Recognition of a YbjN domain-containing protein by a nanobody

An acidic protein surface poses a problem of exchange: its carboxylates and exposed peptide groups are well served by water, and a binder must compensate for any water it displaces. The site considered here, on the YbjN domain-containing protein of Sphingomonas parva, mixes such groups with hydrophobic side chains across strands, loops and a short stretch of helix. All structures and effects on binding described below are computed predictions, not laboratory measurements.

Target sequence: MIFATALFAWLTLAGTPDAREEAIRSTQGDVEGYAYDTNVGLRRNGVTWGIVDAVGAGRCRTKFLLEEDHAVTVDWSAVTGVRGVKYEVELLARKPADTVAFELDLEDQARNFGEVFAYLVDACRG

Starting nanobody: QVQLVESGGGPVEAGGSLRLSCAASGRALSIVAMAWFRQAPGKEREFLSVLGRFSDSASIADSVKGRFTMSRDPAKITVYLQMNGLKPEDTAVYYCAAATRKPARLSDLSESDYDWGQGTQVTVSS

Structure prediction before any mutation:
């Protein structure tokens, strides 16, 4: 599933610099909470690990803590697109090899993650 | 609660092979990891292997590395323990276990974090 239409509606809501920074902080917090509370995997370089936790790593940066002491840090300002397909959400990058994917158990979970990710990516670009 | 049913145990000659299965039911979508343990008479329960729900590869205890491998079915509700090169010292009750609490590392899971199956007996004759 592609989440483009929801993305446009969200883009128009973060109009001022202070409101935008608050939206970034709040949405990074939501990502951290969802990643902790949801059974979700992260795939990078063809390998998938379960997400154990997620923590802030500065403005527009989230560090996902994975099983077996692996970790991936996402710079939301460097994400070029968010693509949802069934049970997965991809964070696209300029180099295809830098793309990461989130694997969920349910399509509704993937849709919800995709919507939150898309909002954060847009807020972080400007 | 998660219910676990092991199968595939039985008598086998030294040098032989067995494949144990464990099927999860109940709140199986809440499982974050599944594991195999064994307990020989008069000994403490011994960790053998653990596989995170989204992980591509299992951790295997050094004592059985190279002989035992853990895998799961595509639907992620059944896990397997393939046991090759069996020895009389492998004689034990083999337990399947499932965890629903996310740890910082899978190795941090303690016995109290798991729901346990009934066990299946493996007896290796010389």
């Amino acid at each position: 599933m592609i989440f483009a239409t929801a993305l446009f509606a969200w883009l128009t809501l973060a109009g001022t610099p202070d409101a935008r920074e608050e939206a970034i902080r709040s949405t990074q917090g939501d990502v951290e909470g969802y990643a902790y509370d949801t059974n979700v995997g992260l795939r990078r370089n063809g390998v998938t690990w379960g997400i154990v936790d997620a923590v802030g790593a500065g403005r527009c940066r989230t560090k996902f803590l994975l099983e077996e002491d692996h970790a991936v840090t996402v710079d939301w300002s460097a994400v070029t697109g968010v693509r949802g397909v069934k049970y997965e959400v991809e964070l696209l990058a300029r180099k295809p090899a830098d793309t990461v994917a989130f694997e969920l158990d349910l399509e509704d979970q993937a849709r919800n993650f995709g919507e939150v990710f898309a909002y954060l990516v847009d807020a972080c670009r400007g | 609660q998660v219910q676990l049913v092991e199968s595939g145990g039985g008598p086998v000659e030294a040098g032989g092979s067995l494949r144990l299965s464990c099927a999860a039911s109940g709140r199986a979508l809440s499982i974050v990891a599944m594991a195999w343990f064994r307990q020989a008479p008069g000994k403490e329960r011994e960790f053998l292997s653990v596989l995170g729900r989204f992980s591509d590869s299992a951790s295997i205890a050094d004592s059985v590395k190279g002989r035992f491998t853990m895998s799961r079915d595509p639907a992620k509700i059944t896990v397997y323990l393939q046991m090759n090169g069996l020895k009389p010292e492998d004689t034990a009750v083999y337990y399947c276990a499932a965890a629903t609490r996310k740890p910082a590392r899978l190795s941090d899971l303690s016995e109290s974090d798991y729901d346990w199956g009934q066990g299946t007996q493996v007896t290796v004759s010389s």

Residues are numbered sequentially along each chain, without an antibody numbering scheme. All mutations are in the binder, whose recognition loops are CDR1, CDR2 and CDR3. Each mutant is made from, and compared with, the best design so far, called the reference.

1. R53Y/F54Y alters two CDR2 neighbors. R53 forms a salt bridge with target D105, and F54 rests on target N39, V40, G41 and E103. The pair is expected to weaken the complex, and the starting design remains the reference. No reliable binding geometry emerges. Losing the charge pair or accommodating an extra hydroxyl at position 54 could each be responsible.

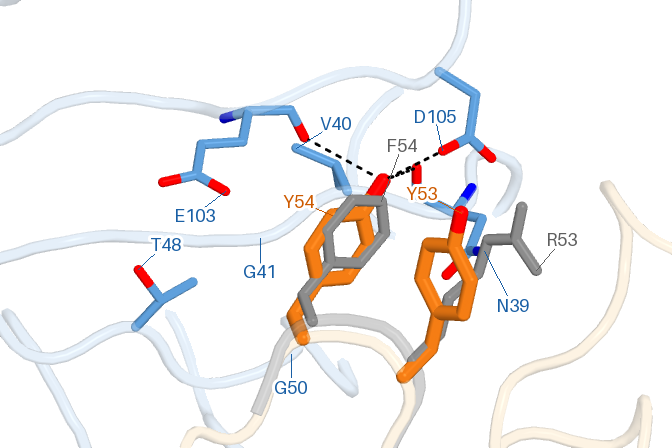
R53Y/F54Y, with old side chains in gray, new ones in orange, and target residues including N39, V40, E103 and D105 in blue. Only one of the repeated predictions is pictured each time, with dashes for its possible hydrogen bonds; the text counts only contacts that most of the models share.

2. V32Y/F54S enlarges a CDR1 valine that grazes target N39 and E67, and removes the ring lying against target N39 through G41. For predicted binding, the combination is highly detrimental. The mutant cannot be placed with confidence. Serine may leave a gap, or tyrosine may crowd its surroundings.

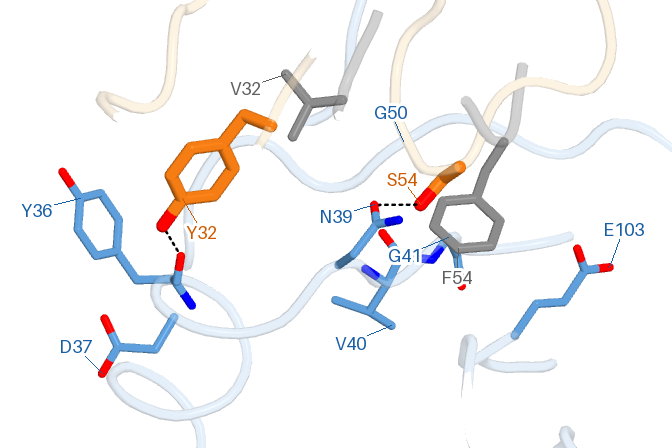
V32Y/F54S beside target Y36, D37, N39, V40 and G41.

3. F54N/L106F replaces the same ring with an amide and enlarges a CDR3 leucine that leans on target E67. This mutant is predicted to bind far less avidly than the reference. Its position on the target is uncertain. Lost packing at position 54 is again plausible, though the bulkier F106 may contribute.

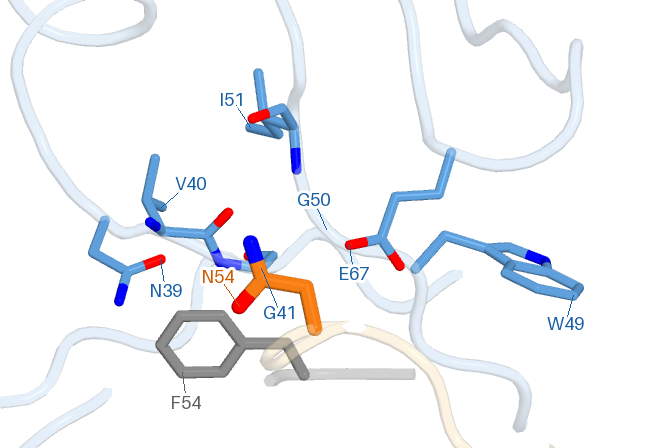
F54N, laid onto the earlier design's pose, near target N39, V40, G41 and G50.

4. P103S/A104D changes two CDR3 residues that only brush target V52. Introducing them greatly increases predicted affinity, and this mutant becomes the reference. S103 remains peripheral, but D104 makes a backbone-to-backbone hydrogen bond with target E68, despite lying near the like charge of target D69. Binder L29 and R53 gain packing against target D105, and binder K102 gains a hydrogen bond to the backbone of target Y36. Removing proline may let the loop settle better, although the two mutations are not tested separately.

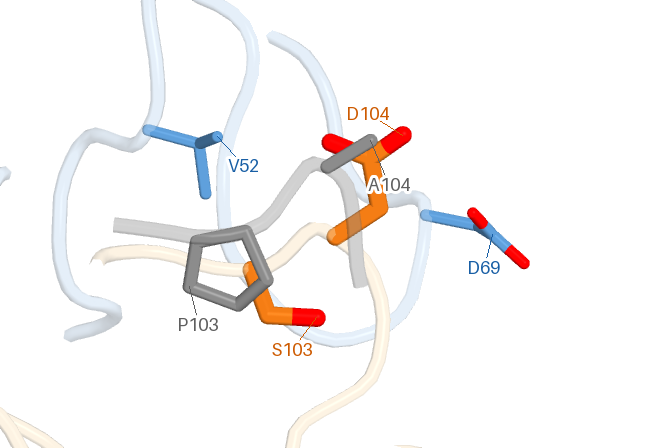
P103S/A104D with target V52 and D69.

5. V32T/L106H puts polar groups at two sites. V32 skims target N39 and E67, while L106 lies against target E67 and hydrogen-bonds through its backbone to target E68. Relative to the reference, the modelled change disfavors complex formation. T32 remains marginal, and H106 adds a hydrogen bond to target E67, but binder R53 loses its packing on target D105. The new bond may not repay the cost of desolvating these groups.

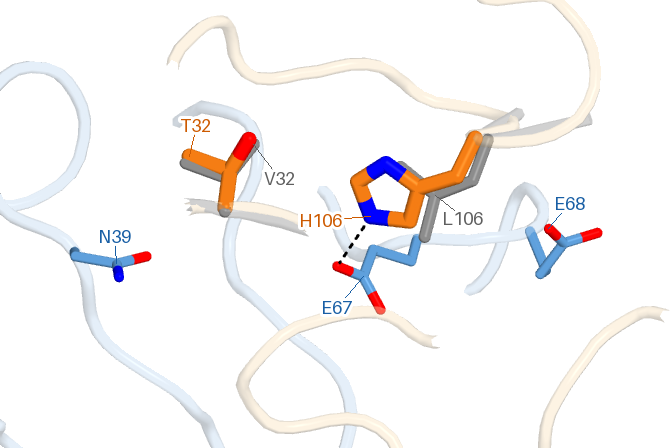
V32T/L106H with target N39, E67 and E68.

6. I31K/S55I changes I31, whose backbone hydrogen-bonds to target N39, and S55, which touches target W49 and hydrogen-bonds to target E67. The mutations are expected to weaken the complex severely. No dependable arrangement is found. Isoleucine lacks the serine hydroxyl and needs more room, which offers one explanation, but the lysine cannot be excluded.

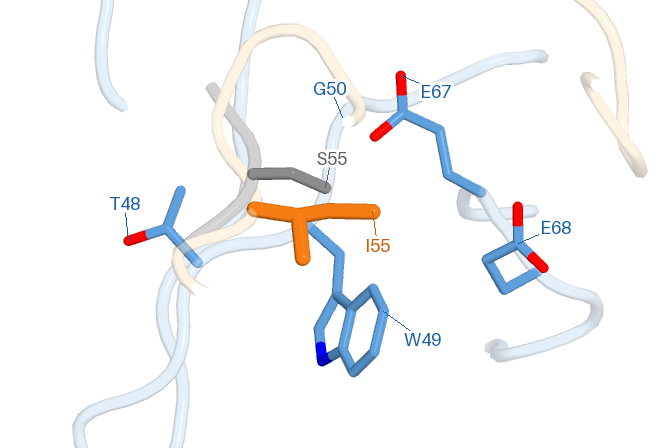
S55I among target T48, W49, G50, E67 and E68.

7. I31R/D56S changes the same CDR1 residue beside target N39, together with D56, which packs against target T48 and hydrogen-bonds to its backbone. As far as computed binding goes, the pair is strongly detrimental. The binding mode is unresolved. Serine may loosen the attachment to target T48, or a long cation may fit poorly at position 31.

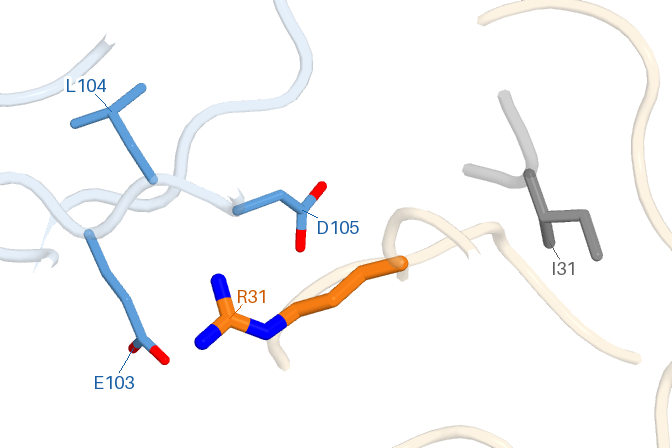
I31R, laid onto the earlier design's pose, near target E103, L104 and D105.

8. F54G/S103N deletes the ring covering target N39, V40, G41, E103 and L104, and alters a serine in light contact with target V52 and E67. The mutant is predicted to bind much less avidly than the reference, and its orientation is uncertain. Glycine is the likelier cause, since it gives up extensive packing and makes the backbone more flexible.

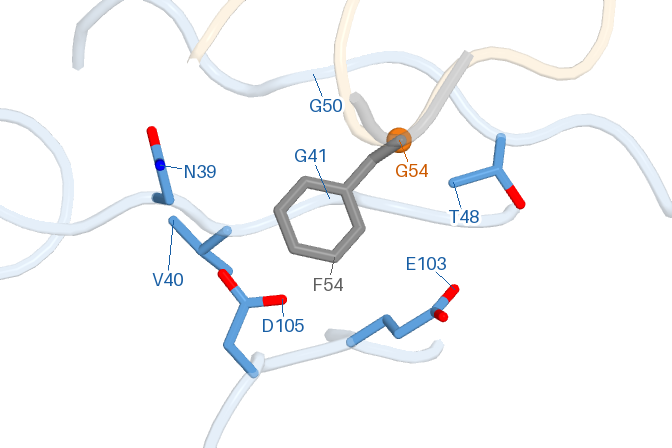
F54G, laid onto the earlier design's pose, near target N39, V40, G41 and E103.

9. S59R/K102N changes S59, which just reaches target E68, and K102, which hydrogen-bonds to the backbone of target A35, Y36, T38 and I51 while lying along target I51 and V52. Introducing the pair sharply decreases predicted affinity. No convincing complex results. Asparagine probably lacks the reach and charge to engage the carbonyls around the lysine ammonium group, although R59 may also do harm.

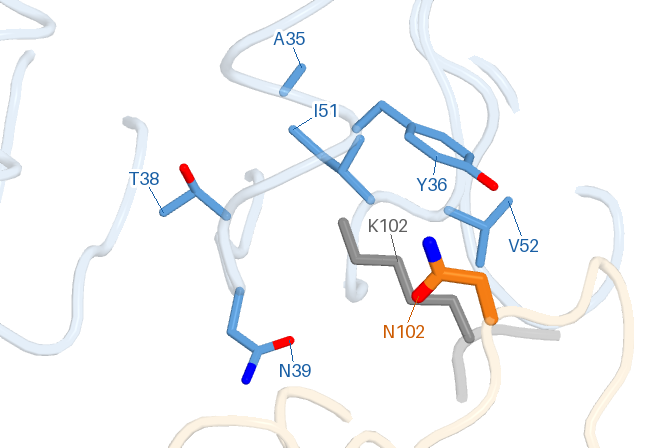
K102N with target A35, Y36, T38, I51 and V52.

10. S57Y/D104S replaces a serine that scarcely meets target W49 and the aspartate that bonds to the backbone of target E68, close to target D69. Relative to the reference, the pair is predicted to favor complex formation, and both mutations are carried forward. Y57 packs against target V47 and W49. S104 keeps the backbone bond to target E68, though binder L106 loses its own. Added hydrophobic contact and relief of charge repulsion are both plausible contributors.

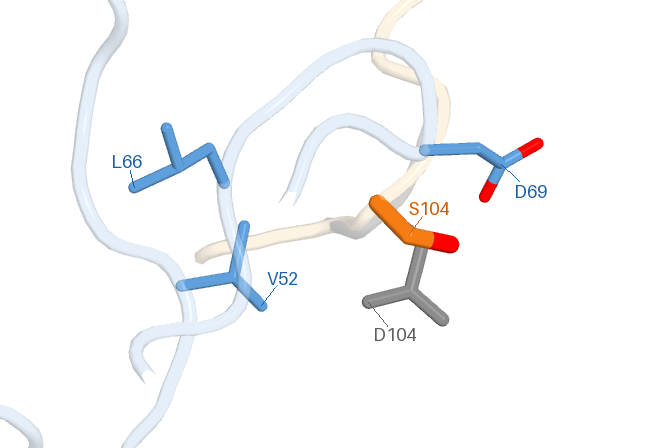
D104S with target V52, L66 and D69.

11. L29F/K102Y substitutes aromatic rings for L29, which rests on target D105 and L106, and for the lysine that engages the target's backbone carbonyls. The change is expected to weaken the complex greatly. The mutant has no well-defined placement. A rigid, neutral phenol is unlikely to reproduce the lysine's bonds, and the effect of F29 remains unknown.

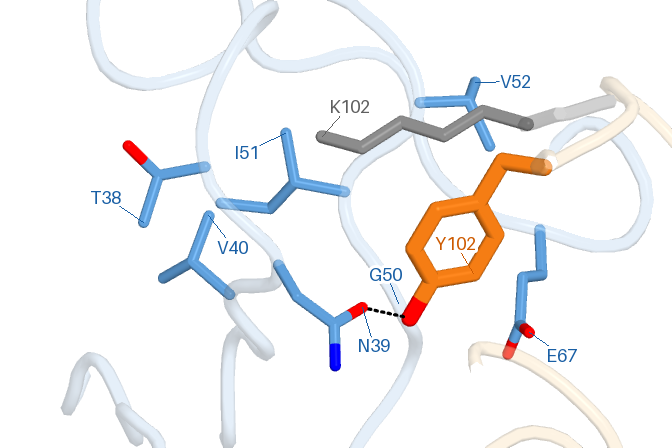
K102Y with target T38, N39, I51 and V52.

12. S55Q/S59R lengthens two serines, the first hydrogen-bonded to target E67 and the second grazing target E68. For modelled binding, this is very detrimental. Q55 touches target W49 but loses the hydrogen bond, and R59 finds no stable partner. Binder D56 loses its backbone pairing with target T48, and binder F54 loses contact with target L104 and D105. The longer side chains appear to unseat CDR2.

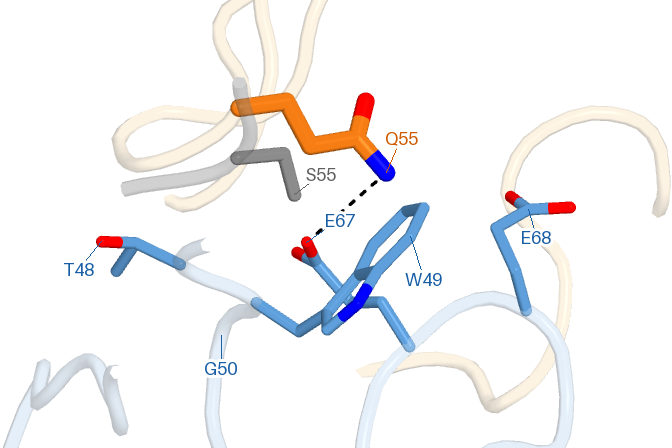
S55Q with target T48, W49, E67 and E68.

13. K102R/S103G exchanges the lysine bonded to target A35, Y36, T38 and I51 for another cation, and trims a serine that brushes target V52 and E67. The mutant is expected to bind less avidly than the reference. R102 gives up those bonds, instead packing against target D37 and bonding to its backbone. G103 stays peripheral. Binder R105 loses a salt bridge with target E68, while binder L29 gains a backbone bond to target N39. Positive charge alone seems insufficient at position 102, perhaps because guanidinium is too broad.

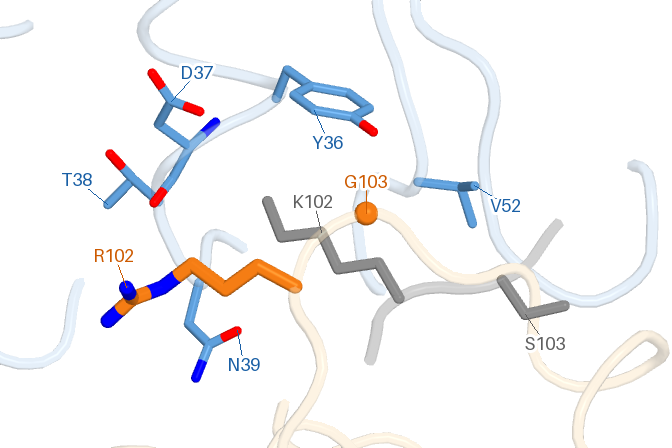
K102R/S103G, with the old binder laid onto the new pose, near target Y36, D37, T38 and V52.

14. V32P/F54H changes the valine at the fringe of target N39 and E67, and the ring covering target N39 through G41 and E103 through D105. Introducing the pair increases predicted affinity, making this the reference. H54 retains most of the packing and hydrogen-bonds to target E103, D105 and the backbone of N39, while its own backbone pairs with target G50. Binder L29 and S59 gain hydrogen bonds to target N39 and E68, respectively. Imidazole appears to suit this polar hollow by combining a flat ring with bonding nitrogens. P32 makes little contact but may help shape CDR1.

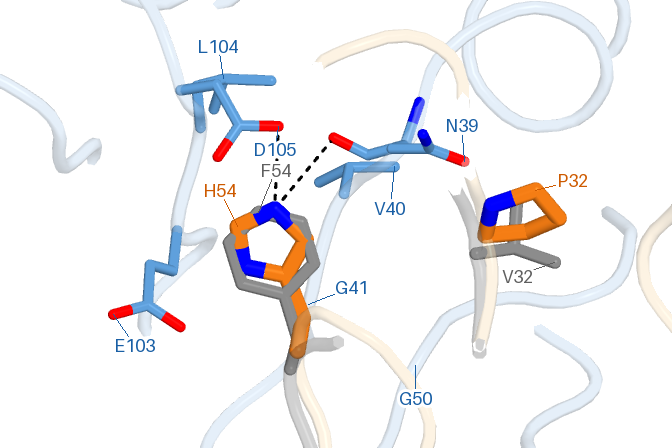
V32P/F54H with target N39, G50, E103 and D105.

15. L29E/Y57D places acids where L29 meets target D105 and L106 and where Y57 covers target V47 and W49. Relative to the reference, the pair is computed to disfavor complex formation. E29 keeps its backbone bond to target N39 and its contact with target D105 but leaves target L106, and D57 has no lasting contact. Binder S30 gains a backbone bond to target N39, while binder S59 loses its bond to target E68. Reduced hydrophobic packing and repulsion from the acidic surface are likely causes.

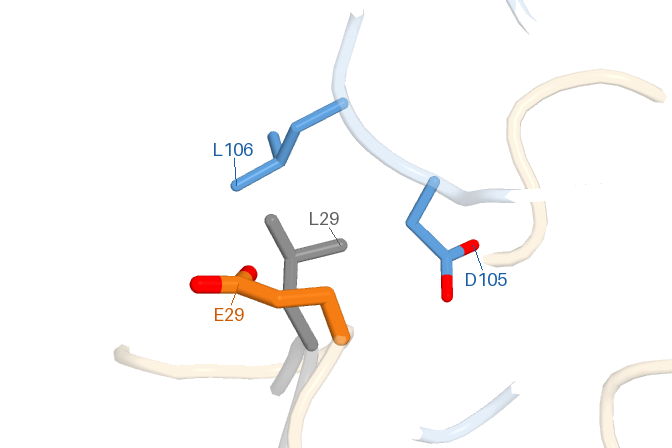
L29E with target D105 and L106.

16. S55R/R105T replaces the serine bonded to target E67 and the arginine that forms a salt bridge with target D69. The mutations are expected to weaken the complex substantially. Neither new residue holds a steady contact. Binder H54 also loses its bond to target E103, and binder D56 its bonds to target T48. As with glutamine, a long side chain at position 55 may displace CDR2, here compounded by the lost salt bridge.

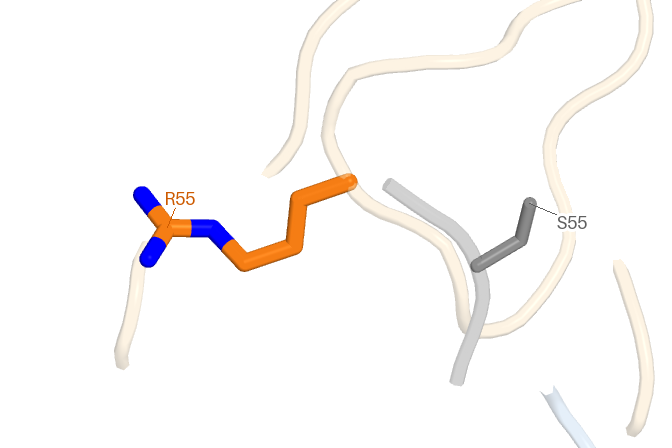
S55R, with the old binder laid onto the new pose and no target residue close enough to be drawn.

17. H54F/S103V restores phenylalanine in place of the histidine bonded to target N39, G50, E103 and D105, and changes the serine that skims target V52 and E67. For predicted binding, the pair is strongly detrimental. F54 packs in the same place without those hydrogen bonds. Binder R53 loses packing on target D105, binder S59 loses its bond to target E68, and binder S104 trades backbone pairing with target D69 for other bonds to that residue. The result supports a role for histidine's polarity, although the branched V103 may also disturb CDR3.

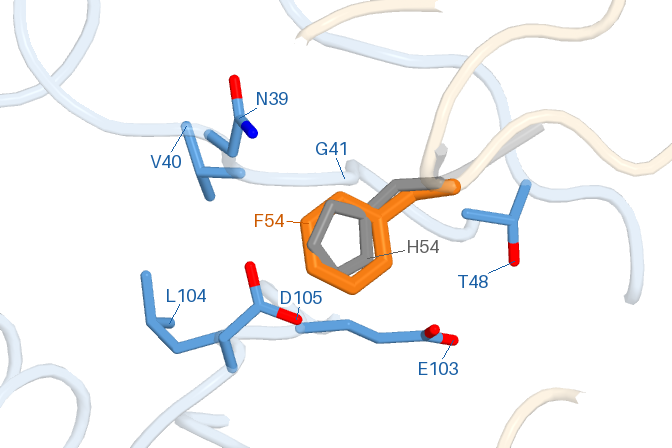
H54F with target N39, V40, G41, E103 and D105.

The best design overall is mutant 14, which differs from the start by V32P/F54H/S57Y/P103S/A104S. It is predicted to bind far better than the starting nanobody, and its interface is modelled with confidence.

Final nanobody: QVQLVESGGGPVEAGGSLRLSCAASGRALSIPAMAWFRQAPGKEREFLSVLGRHSDYASIADSVKGRFTMSRDPAKITVYLQMNGLKPEDTAVYYCAAATRKSSRLSDLSESDYDWGQGTQVTVSS

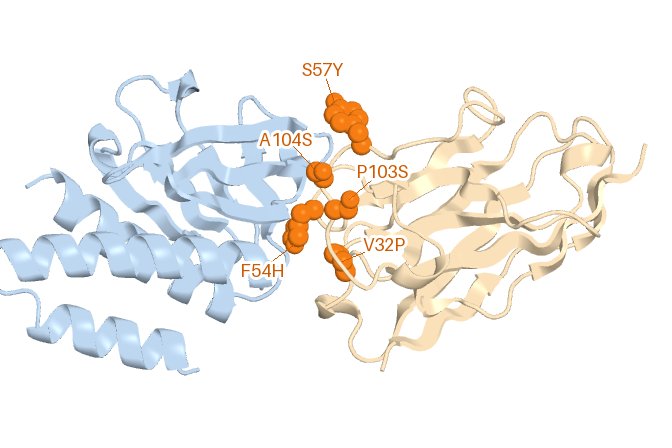
The whole final complex, with the target in pale blue, the binder in pale orange and side chains that differ from the start as orange spheres.

The predictions favor a binder that satisfies this target's exposed backbone as well as its acids, although the mutations all come in pairs, so individual preferences are inferred. In CDR2, they favor a compact, hydrogen-bonding ring at position 54, a small serine at 55 beside target E67, and an aromatic side chain at 57 over target V47 and W49. Binder D56 holds the backbone of target T48. In CDR3, they favor lysine at 102 to reach the carbonyls of target A35, Y36, T38 and I51, followed by two serines, the second pairing through its backbone with target E68 and D69.

Around these contacts, binder R53, R105 and framework K76 form salt bridges with target D105, D69 and E103, respectively. Binder L29 and L106 supply packing, and CDR1, with proline at 32, bonds through its backbone to target N39. The predictions argue against losing the ring at binder position 54, enlarging 55, replacing the lysine at 102 even with arginine, or putting acids at 29 and 57. Nor do they reward positive charge placed indiscriminately on this acidic surface: every mutant with a new cation at binder position 31, 55 or 59 is predicted to bind much more weakly.